Interviewer: The target is a DUF559 domain-containing protein from the Terrabacteria group: MTPQERQLWYCYLSKHRLHWQRQRVISGFIVDFYCHAAKLVIEIDGKQHYTEQGIAYDTERTQVLQGYGLKVLRYTNQQLECNFQEVCWDIEKNLL

The starting minibinder is: SRKAKLQKEAREIRADINKTIKQIKQTKKRIKRLKRQIAAGEGDRAELKRRLKRAKRRLRFNKNLLAKLIPHFKKLKRKIAAQ

This is the structural model for those sequences.
């Protein structure tokens, strides 16, 4: 896990009213965070995802997860570093 | 059991603390290397200064994260002792 993923876990998700799991395996993919009650996956993307190959992999991964009825939210390390509260608010908005 | 669940959580946060400490050490080494390169006039000075600024920000972030993790770990230890 990256430091930004640890921040999100210990400062927000691990204390959340809904149960979150980190590093959950779903259909052979290891997702960063998962909430079963909301069918919500959170993925934290590094800079390597901005290449054409990285974008194609992320698109395919998202389509497979959506095929299982899961909603996927993606945030960058920069968003967590610079806009942590906004990220938490966006997650809450998608749990409503 | 409740005690066993708390002990698992304590092991997990201890591992995360250790990884955060390792990342702090690695970032400190990178900052030292970048400072030497800038002082030696090696490479692109503007690029090296940008990398140094980014490394210093990462160091501050990791130190702040460590400061938050330690109280969580201490709280878990107290809960385990109360079982």
């Amino acid at each position: 896990m990256t430091p930004q993923e640890r921040q999100l876990w210990y400062c927000y998700l691990s204390k959340h009213r809904l149960h979150w799991q980190r590093q959950r395996v779903i259909s052979g993919f290891i997702v960063d965070f998962y909430c079963h009650a909301a069918k919500l996956v959170i993925e934290i993307d590094g800079k390597q995802h901005y290449t054409e190959q990285g974008i194609a992999y992320d698109t395919e991964r998202t389509q497979v997860l959506q095929g299982y009825g899961l909603k996927v939210l993606r945030y960058t390390n920069q968003q967590l570093e610079c806009n942590f509260q906004e990220v938490c608010w966006d997650i809450e908005k998608n749990l409503l | 059991s409740r005690k066993a669940k708390l002990q698992k959580e304590a092991r997990e946060i201890r591992a995360d603390i250790n990884k955060t400490i390792k990342q702090i050490k690695q970032t400190k080494k990178r900052i030292k290397r970048l400072k030497r390169q800038i002082a030696a006039g090696e490479g692109d000075r503007a690029e090296l200064k940008r990398r140094l600024k980014r490394a210093k920000r990462r160091l501050r972030f990791n130190k702040n994260l460590l400061a938050k993790l330690i109280p969580h770990f201490k709280k878990l230890k107290r809960k385990i002792a109360a079982q």

Nothing here comes from an experiment, and all structures and effects on binding are computed predictions.

How does the binder change K19D fare?

Designer: It ranks about the same, so the start remains the incumbent. A positive side chain on helix 1 becomes negative, but neither design can be placed reliably on the target, leaving no contacts to compare.

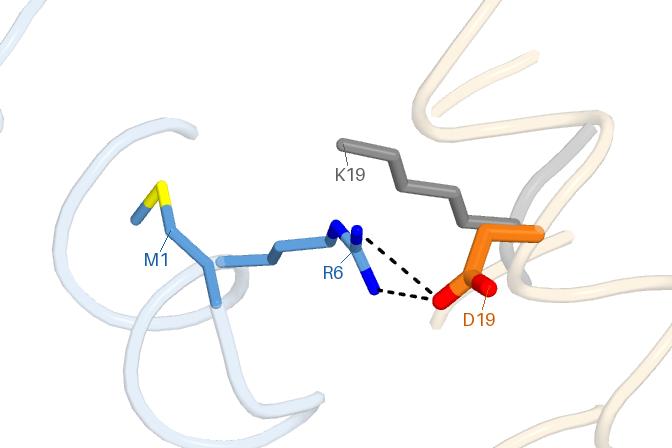
K19D with target M1 and R6, showing the old side chain in gray, the new one in orange and target residues in blue. In every panel, a dashed line is a polar contact in that particular model; the description keeps to bonds found in a majority of the models.

Interviewer: What about L69A, on helix 2?

Designer: That mutant ranks worse. Alanine removes most of leucine's nonpolar side chain, though with the binding geometry still uncertain, I can't point to a lost contact.

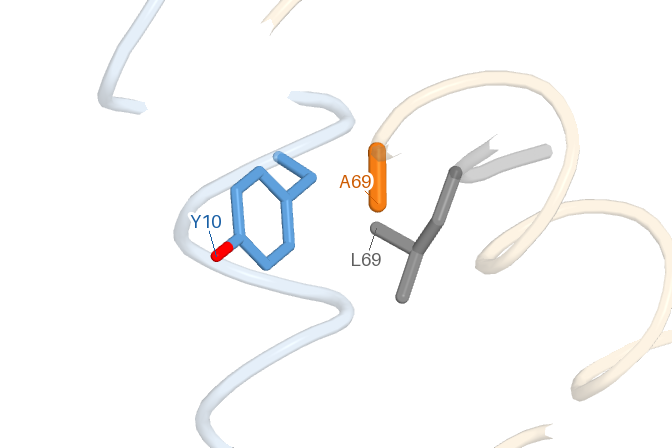
L69A beside target Y10.

Interviewer: And E12D/K68I, with a change on each helix?

Designer: The pair is expected to hurt. It shortens an acid on helix 1 and trades a charge for a hydrocarbon on helix 2. There is no dependable interface to explain the result, and neither change can be singled out.

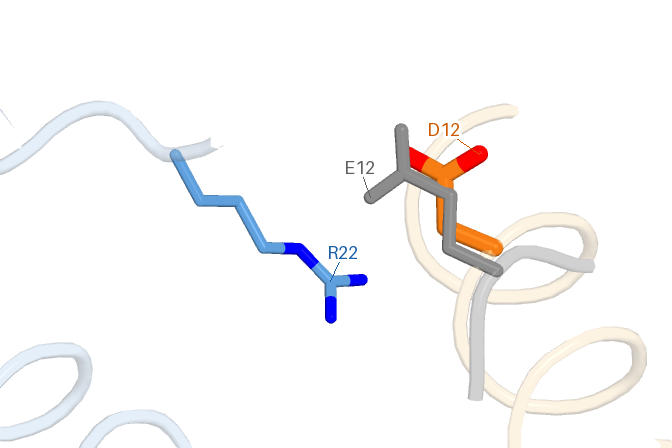
E12D with target R22.

Interviewer: What does I13M do on helix 1?

Designer: It is expected to enhance affinity, and this mutant becomes the incumbent. The binder now takes up a well-defined position, with its M13 against target Y10. Methionine is longer and more flexible than isoleucine, which may let it fit around the aromatic ring.

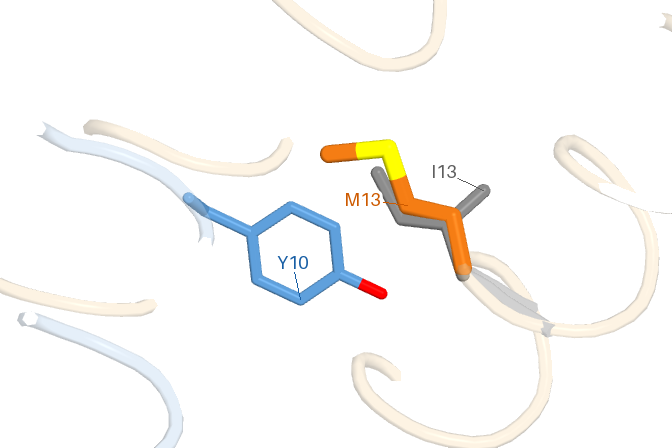
I13M next to target Y10.

Interviewer: With M13 in place, how does L65H rank?

Designer: Far worse. Binder L65, on helix 2, rests against target P3, R6 and Q7, whereas the histidine mutant has no reliable placement. A polar ring is probably a poor match for proline and the carbon stretches of the neighbouring side chains.

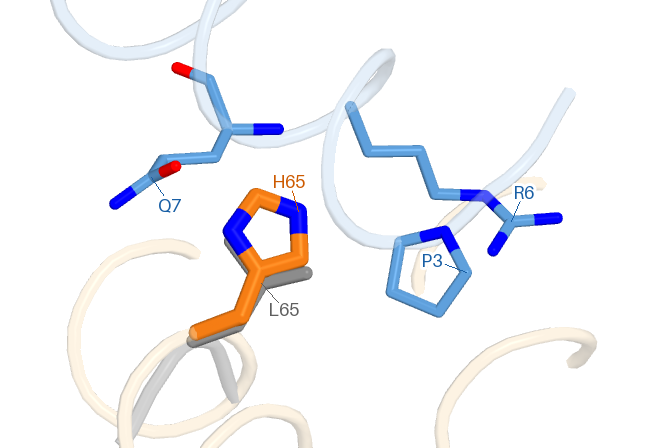
L65H laid onto the earlier design's pose, with target P3, R6 and Q7.

Interviewer: Further along that helix, what happens with H72I?

Designer: It ranks far better and is carried forward. The histidine only grazes target Y10 and K15, while isoleucine settles against Y10. The likely gain is a closer nonpolar fit to the tyrosine that binder M13 also touches.

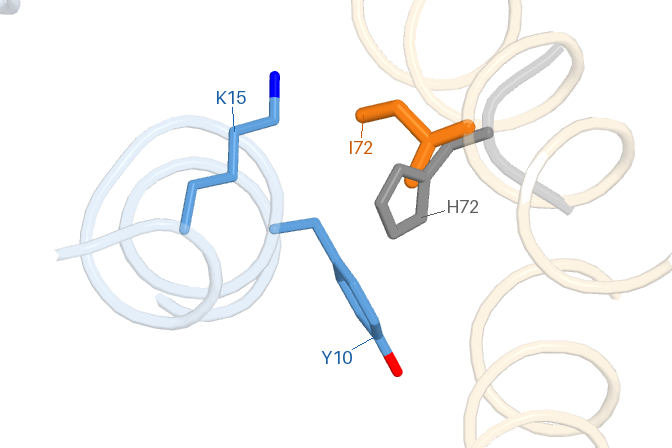
H72I with target Y10 and K15.

Interviewer: How does L69R compare with that incumbent?

Designer: It is expected to reduce affinity sharply. Binder L69 also lies against target Y10, and with arginine there the complex is no longer well defined. I infer that a long, charged side chain disrupts the nonpolar cluster around the ring.

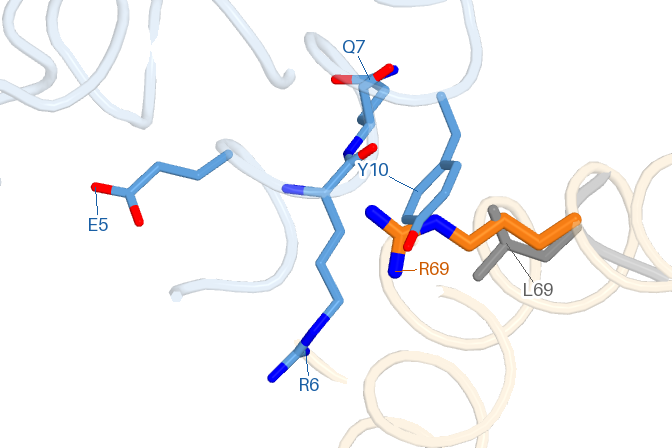
L69R overlaid on the earlier design's pose, with target E5, R6, Q7 and Y10.

Interviewer: What about K19E/Q23L, both on helix 1?

Designer: Together they are expected to help, and both join the incumbent. Binder K19 leans on target R6, which E19 only brushes. Binder Q23 touches target P3 and hydrogen-bonds to R6, while L23 keeps just the proline contact. Elsewhere, binder R57 gains a salt bridge to target E81. Leucine may suit proline better, and removing a positive charge near arginine may ease repulsion, but I can't divide the credit.

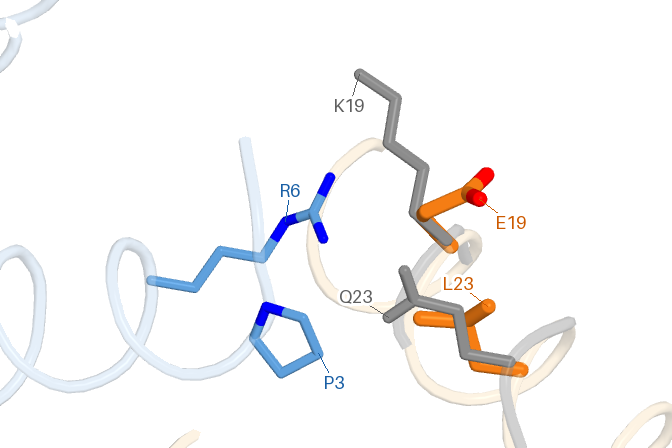
K19E/Q23L with target P3 and R6.

Interviewer: And D16N, on the same helix?

Designer: The mutant ranks far worse. Binder D16 forms salt bridges with target R6 and R22, hydrogen-bonds to Y10, and nestles against R6 and Y10. Asparagine still touches R6 and Y10 and hydrogen-bonds to both, but the salt bridges are gone. Since the two side chains are nearly the same size, the missing charge is the likely cause.

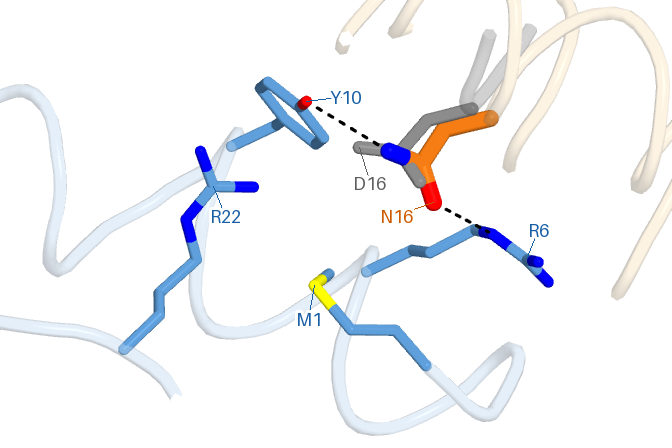
D16N among target M1, R6, Y10 and R22.

Interviewer: What is the prediction for M13V?

Designer: Valine is expected to reduce affinity. Both residues contact target Y10, so contact alone doesn't explain it. Like the original isoleucine, valine branches close to the backbone, and it may lack the reach to cover the ring as methionine does.

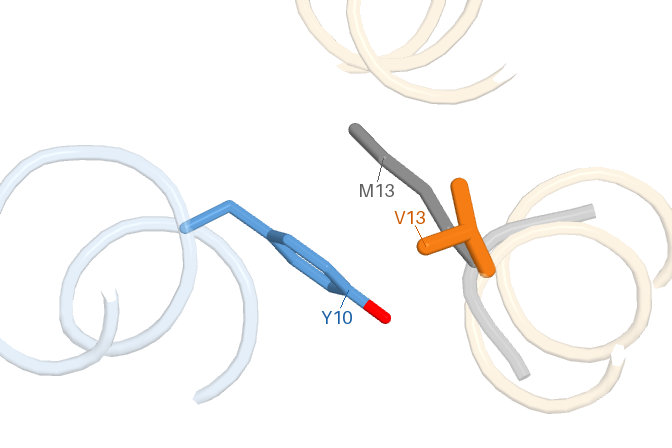
M13V beside target Y10.

Interviewer: How does L69G do?

Designer: It ranks far below the incumbent. Glycine removes the side chain that meets target Y10, and the binder's placement becomes uncertain. Lost nonpolar surface is a plausible reason, consistent with the alanine result, and glycine may also loosen helix 2.

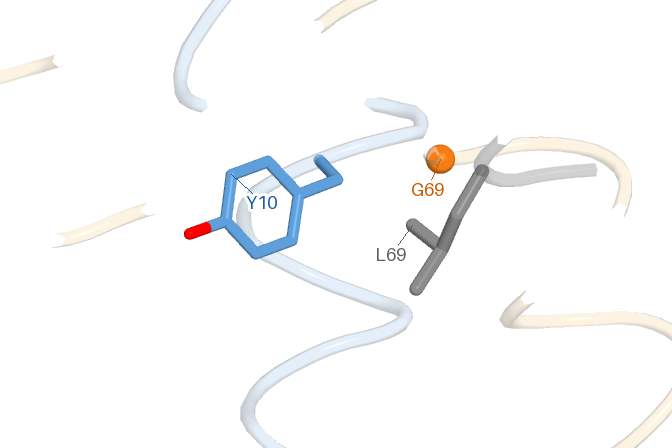
L69G with target Y10.

Interviewer: Suppose the changes are E12L/M13V?

Designer: That combination is expected to hurt badly, more than M13V alone. Binder E12 makes a salt bridge with target R22, whereas L12 only skims Y10 and R22. Binder V13 still meets target Y10, but binder L65 loses contact with target Q7. The leucine seems to add to the cost, at least alongside valine, though that doesn't establish the salt bridge as the reason.

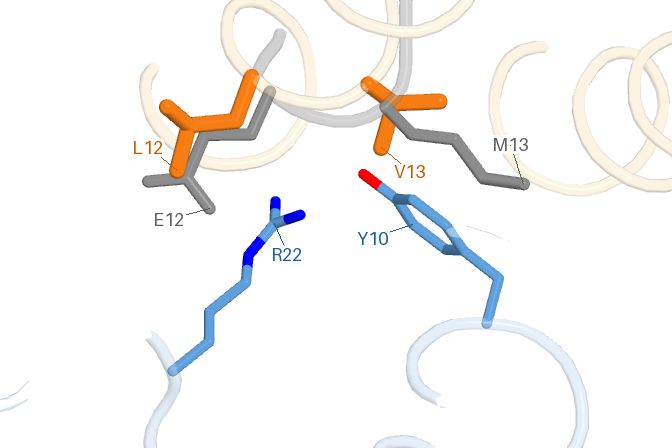
E12L/M13V with target Y10 and R22.

Interviewer: And M13V/D16N?

Designer: It ranks far worse. In the incumbent, both binder positions touch target Y10, and D16 pairs with the target's R6 and R22. The mutant has no trustworthy arrangement on the target. Each change is unfavorable alone, and neither rescues the other.

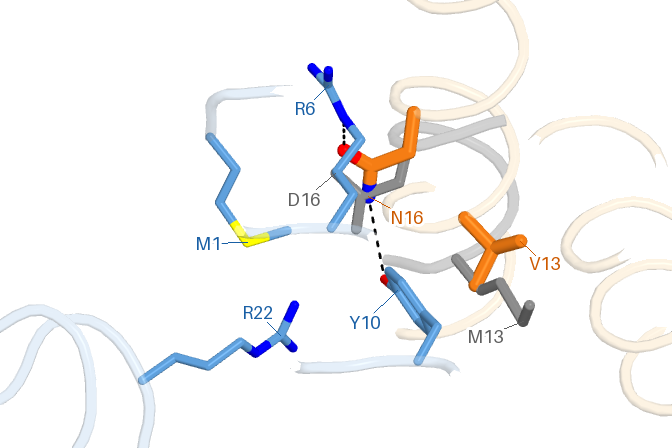
M13V/D16N with target M1, R6, Y10 and R22.

Interviewer: What comes of L69F?

Designer: Predicted affinity is about unchanged, so the incumbent keeps leucine. Phenylalanine retains the contact with target Y10 and reaches R6 as well, while the backbone of binder M13 gains a hydrogen bond to that tyrosine. The added contacts bring no clear advantage, suggesting that either large nonpolar residue does the job.

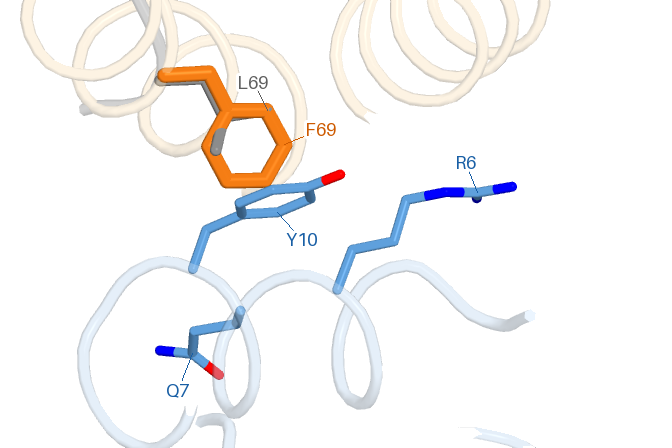
L69F with target R6, Q7 and Y10.

Interviewer: Where does L65T land?

Designer: It is expected to reduce affinity greatly. In this incumbent, L65 sits against target P3 and Q7, and with threonine the binder has no settled position. Threonine is shorter, more polar and less comfortable in a helix, any of which could contribute.

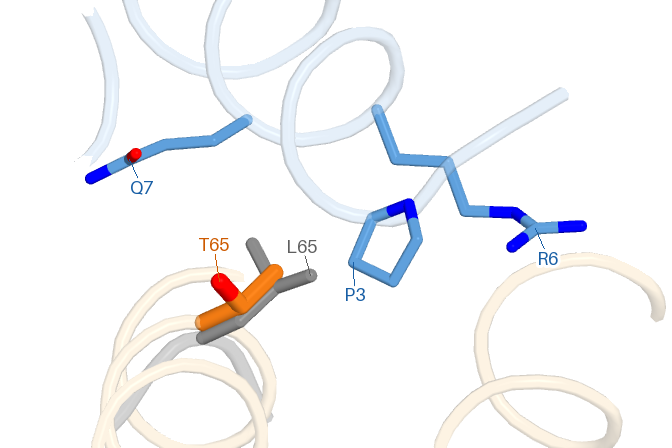
L65T near target P3, R6 and Q7.

Interviewer: What about E12M?

Designer: It ranks about level, and E12 stays. The salt bridge to target R22 gives way to glancing contact with Y10 and R22. That bridge therefore looks dispensable, so its loss alone is unlikely to explain E12L/M13V. Leucine's shape, or its pairing with valine, may matter more.

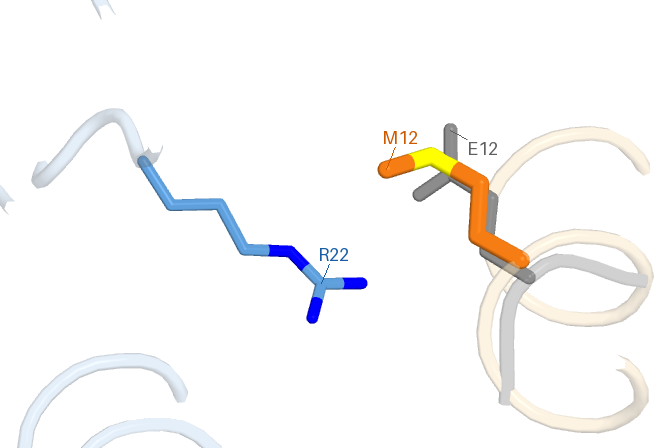
E12M beside target R22.

Interviewer: How does L23D/I72D fare?

Designer: A large loss of affinity is expected. Binder L23 lies against target P3, which D23 hardly reaches. Binder I72, now resting on both target Y10 and K15, gives way to an aspartate that forms a salt bridge with K15. The new charge pair apparently can't repay the lost nonpolar contacts, though each change's share is unknown.

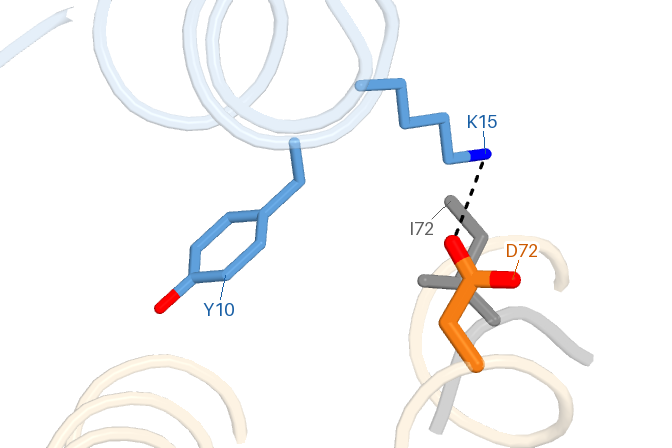
I72D with target Y10 and K15.

Interviewer: And L65Y?

Designer: Tyrosine ranks far worse. Leucine's fit against target P3 and Q7 is replaced by an uncertain complex, perhaps because the ring is too bulky or its hydroxyl is unwelcome. Taken with histidine and threonine, this suggests a site that favors both leucine's shape and its nonpolar character.

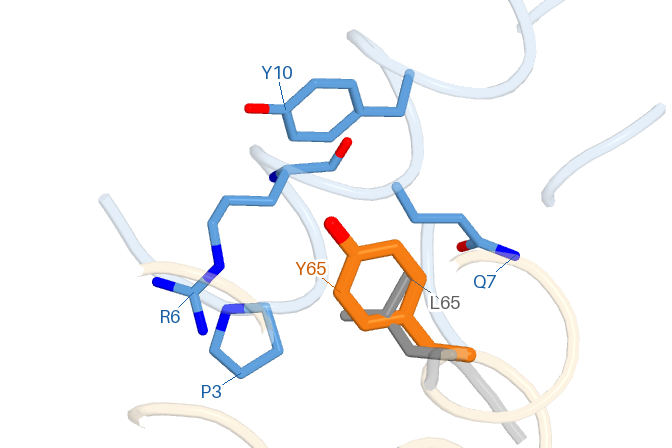
L65Y with target P3, R6, Q7 and Y10.

Interviewer: What does D16N/L23D do?

Designer: It is expected to hurt, so the incumbent stands. Binder N16 again touches and hydrogen-bonds to target R6 and Y10, without aspartate's salt bridges to R6 and R22. Binder D23 exchanges leucine's contact with target P3 for a salt bridge to R6. The setback is smaller than with D16N alone, so restoring a negative partner for that arginine may partly compensate.

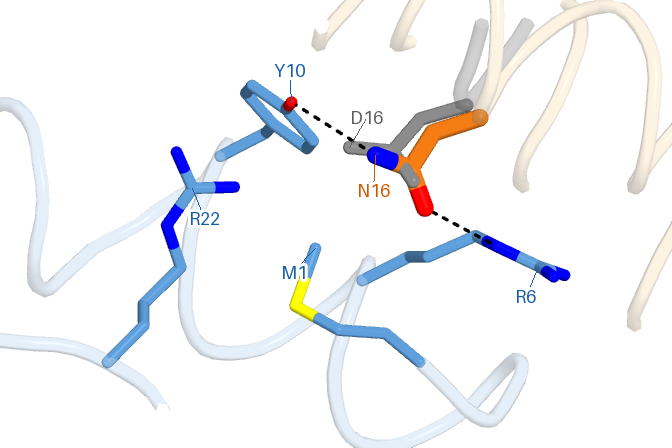
D16N with target M1, R6, Y10 and R22.

Interviewer: Which design ranks best overall?

Designer: The I13M/K19E/Q23L/H72I mutant, which ranks far better than the start and has a confidently predicted interface. Its sequence is: SRKAKLQKEAREMRADINETIKLIKQTKKRIKRLKRQIAAGEGDRAELKRRLKRAKRRLRFNKNLLAKLIPIFKKLKRKIAAQ

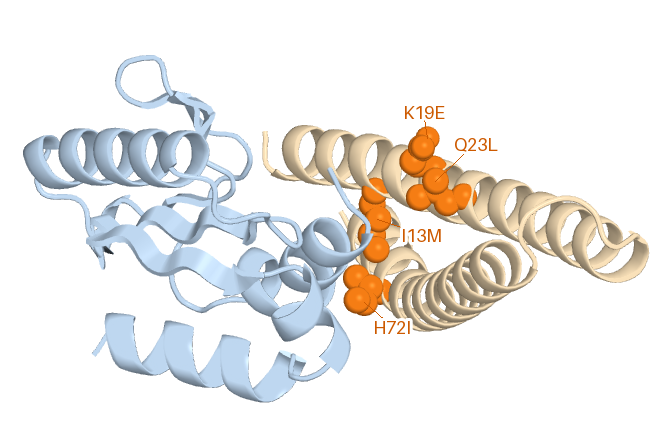
The whole final complex, with the target in pale blue, the binder in pale orange and side chains that differ from the start as orange spheres.

Interviewer: So what does this target want from a binder?

Designer: The predictions favor nonpolar side chains around target Y10: a flexible methionine at binder position 13, leucine or phenylalanine at 69, and isoleucine at 72. Beside that cluster, they favor a negative charge at binder position 16, where aspartate engages target R6 and R22 and hydrogen-bonds to Y10.

Another patch centres on target P3 and Q7. There, leucine is strongly preferred at binder position 65, and binder L23 against the proline is favored in combination with E19. Binder F61 and N62 also meet this patch, binder K68 touches target C11, and binder R57 pairs with target E81, but no mutant isolates their contributions. Binder position 12 accepts methionine about as well as glutamate.

The predictions argue against neutralizing binder D16, placing valine or isoleucine at 13, making 69 tiny or positively charged, or putting polar side chains, small or bulky, at 65. They also disfavor replacing the nonpolar residues at 23 and 72 together with aspartates, even though that creates a salt bridge.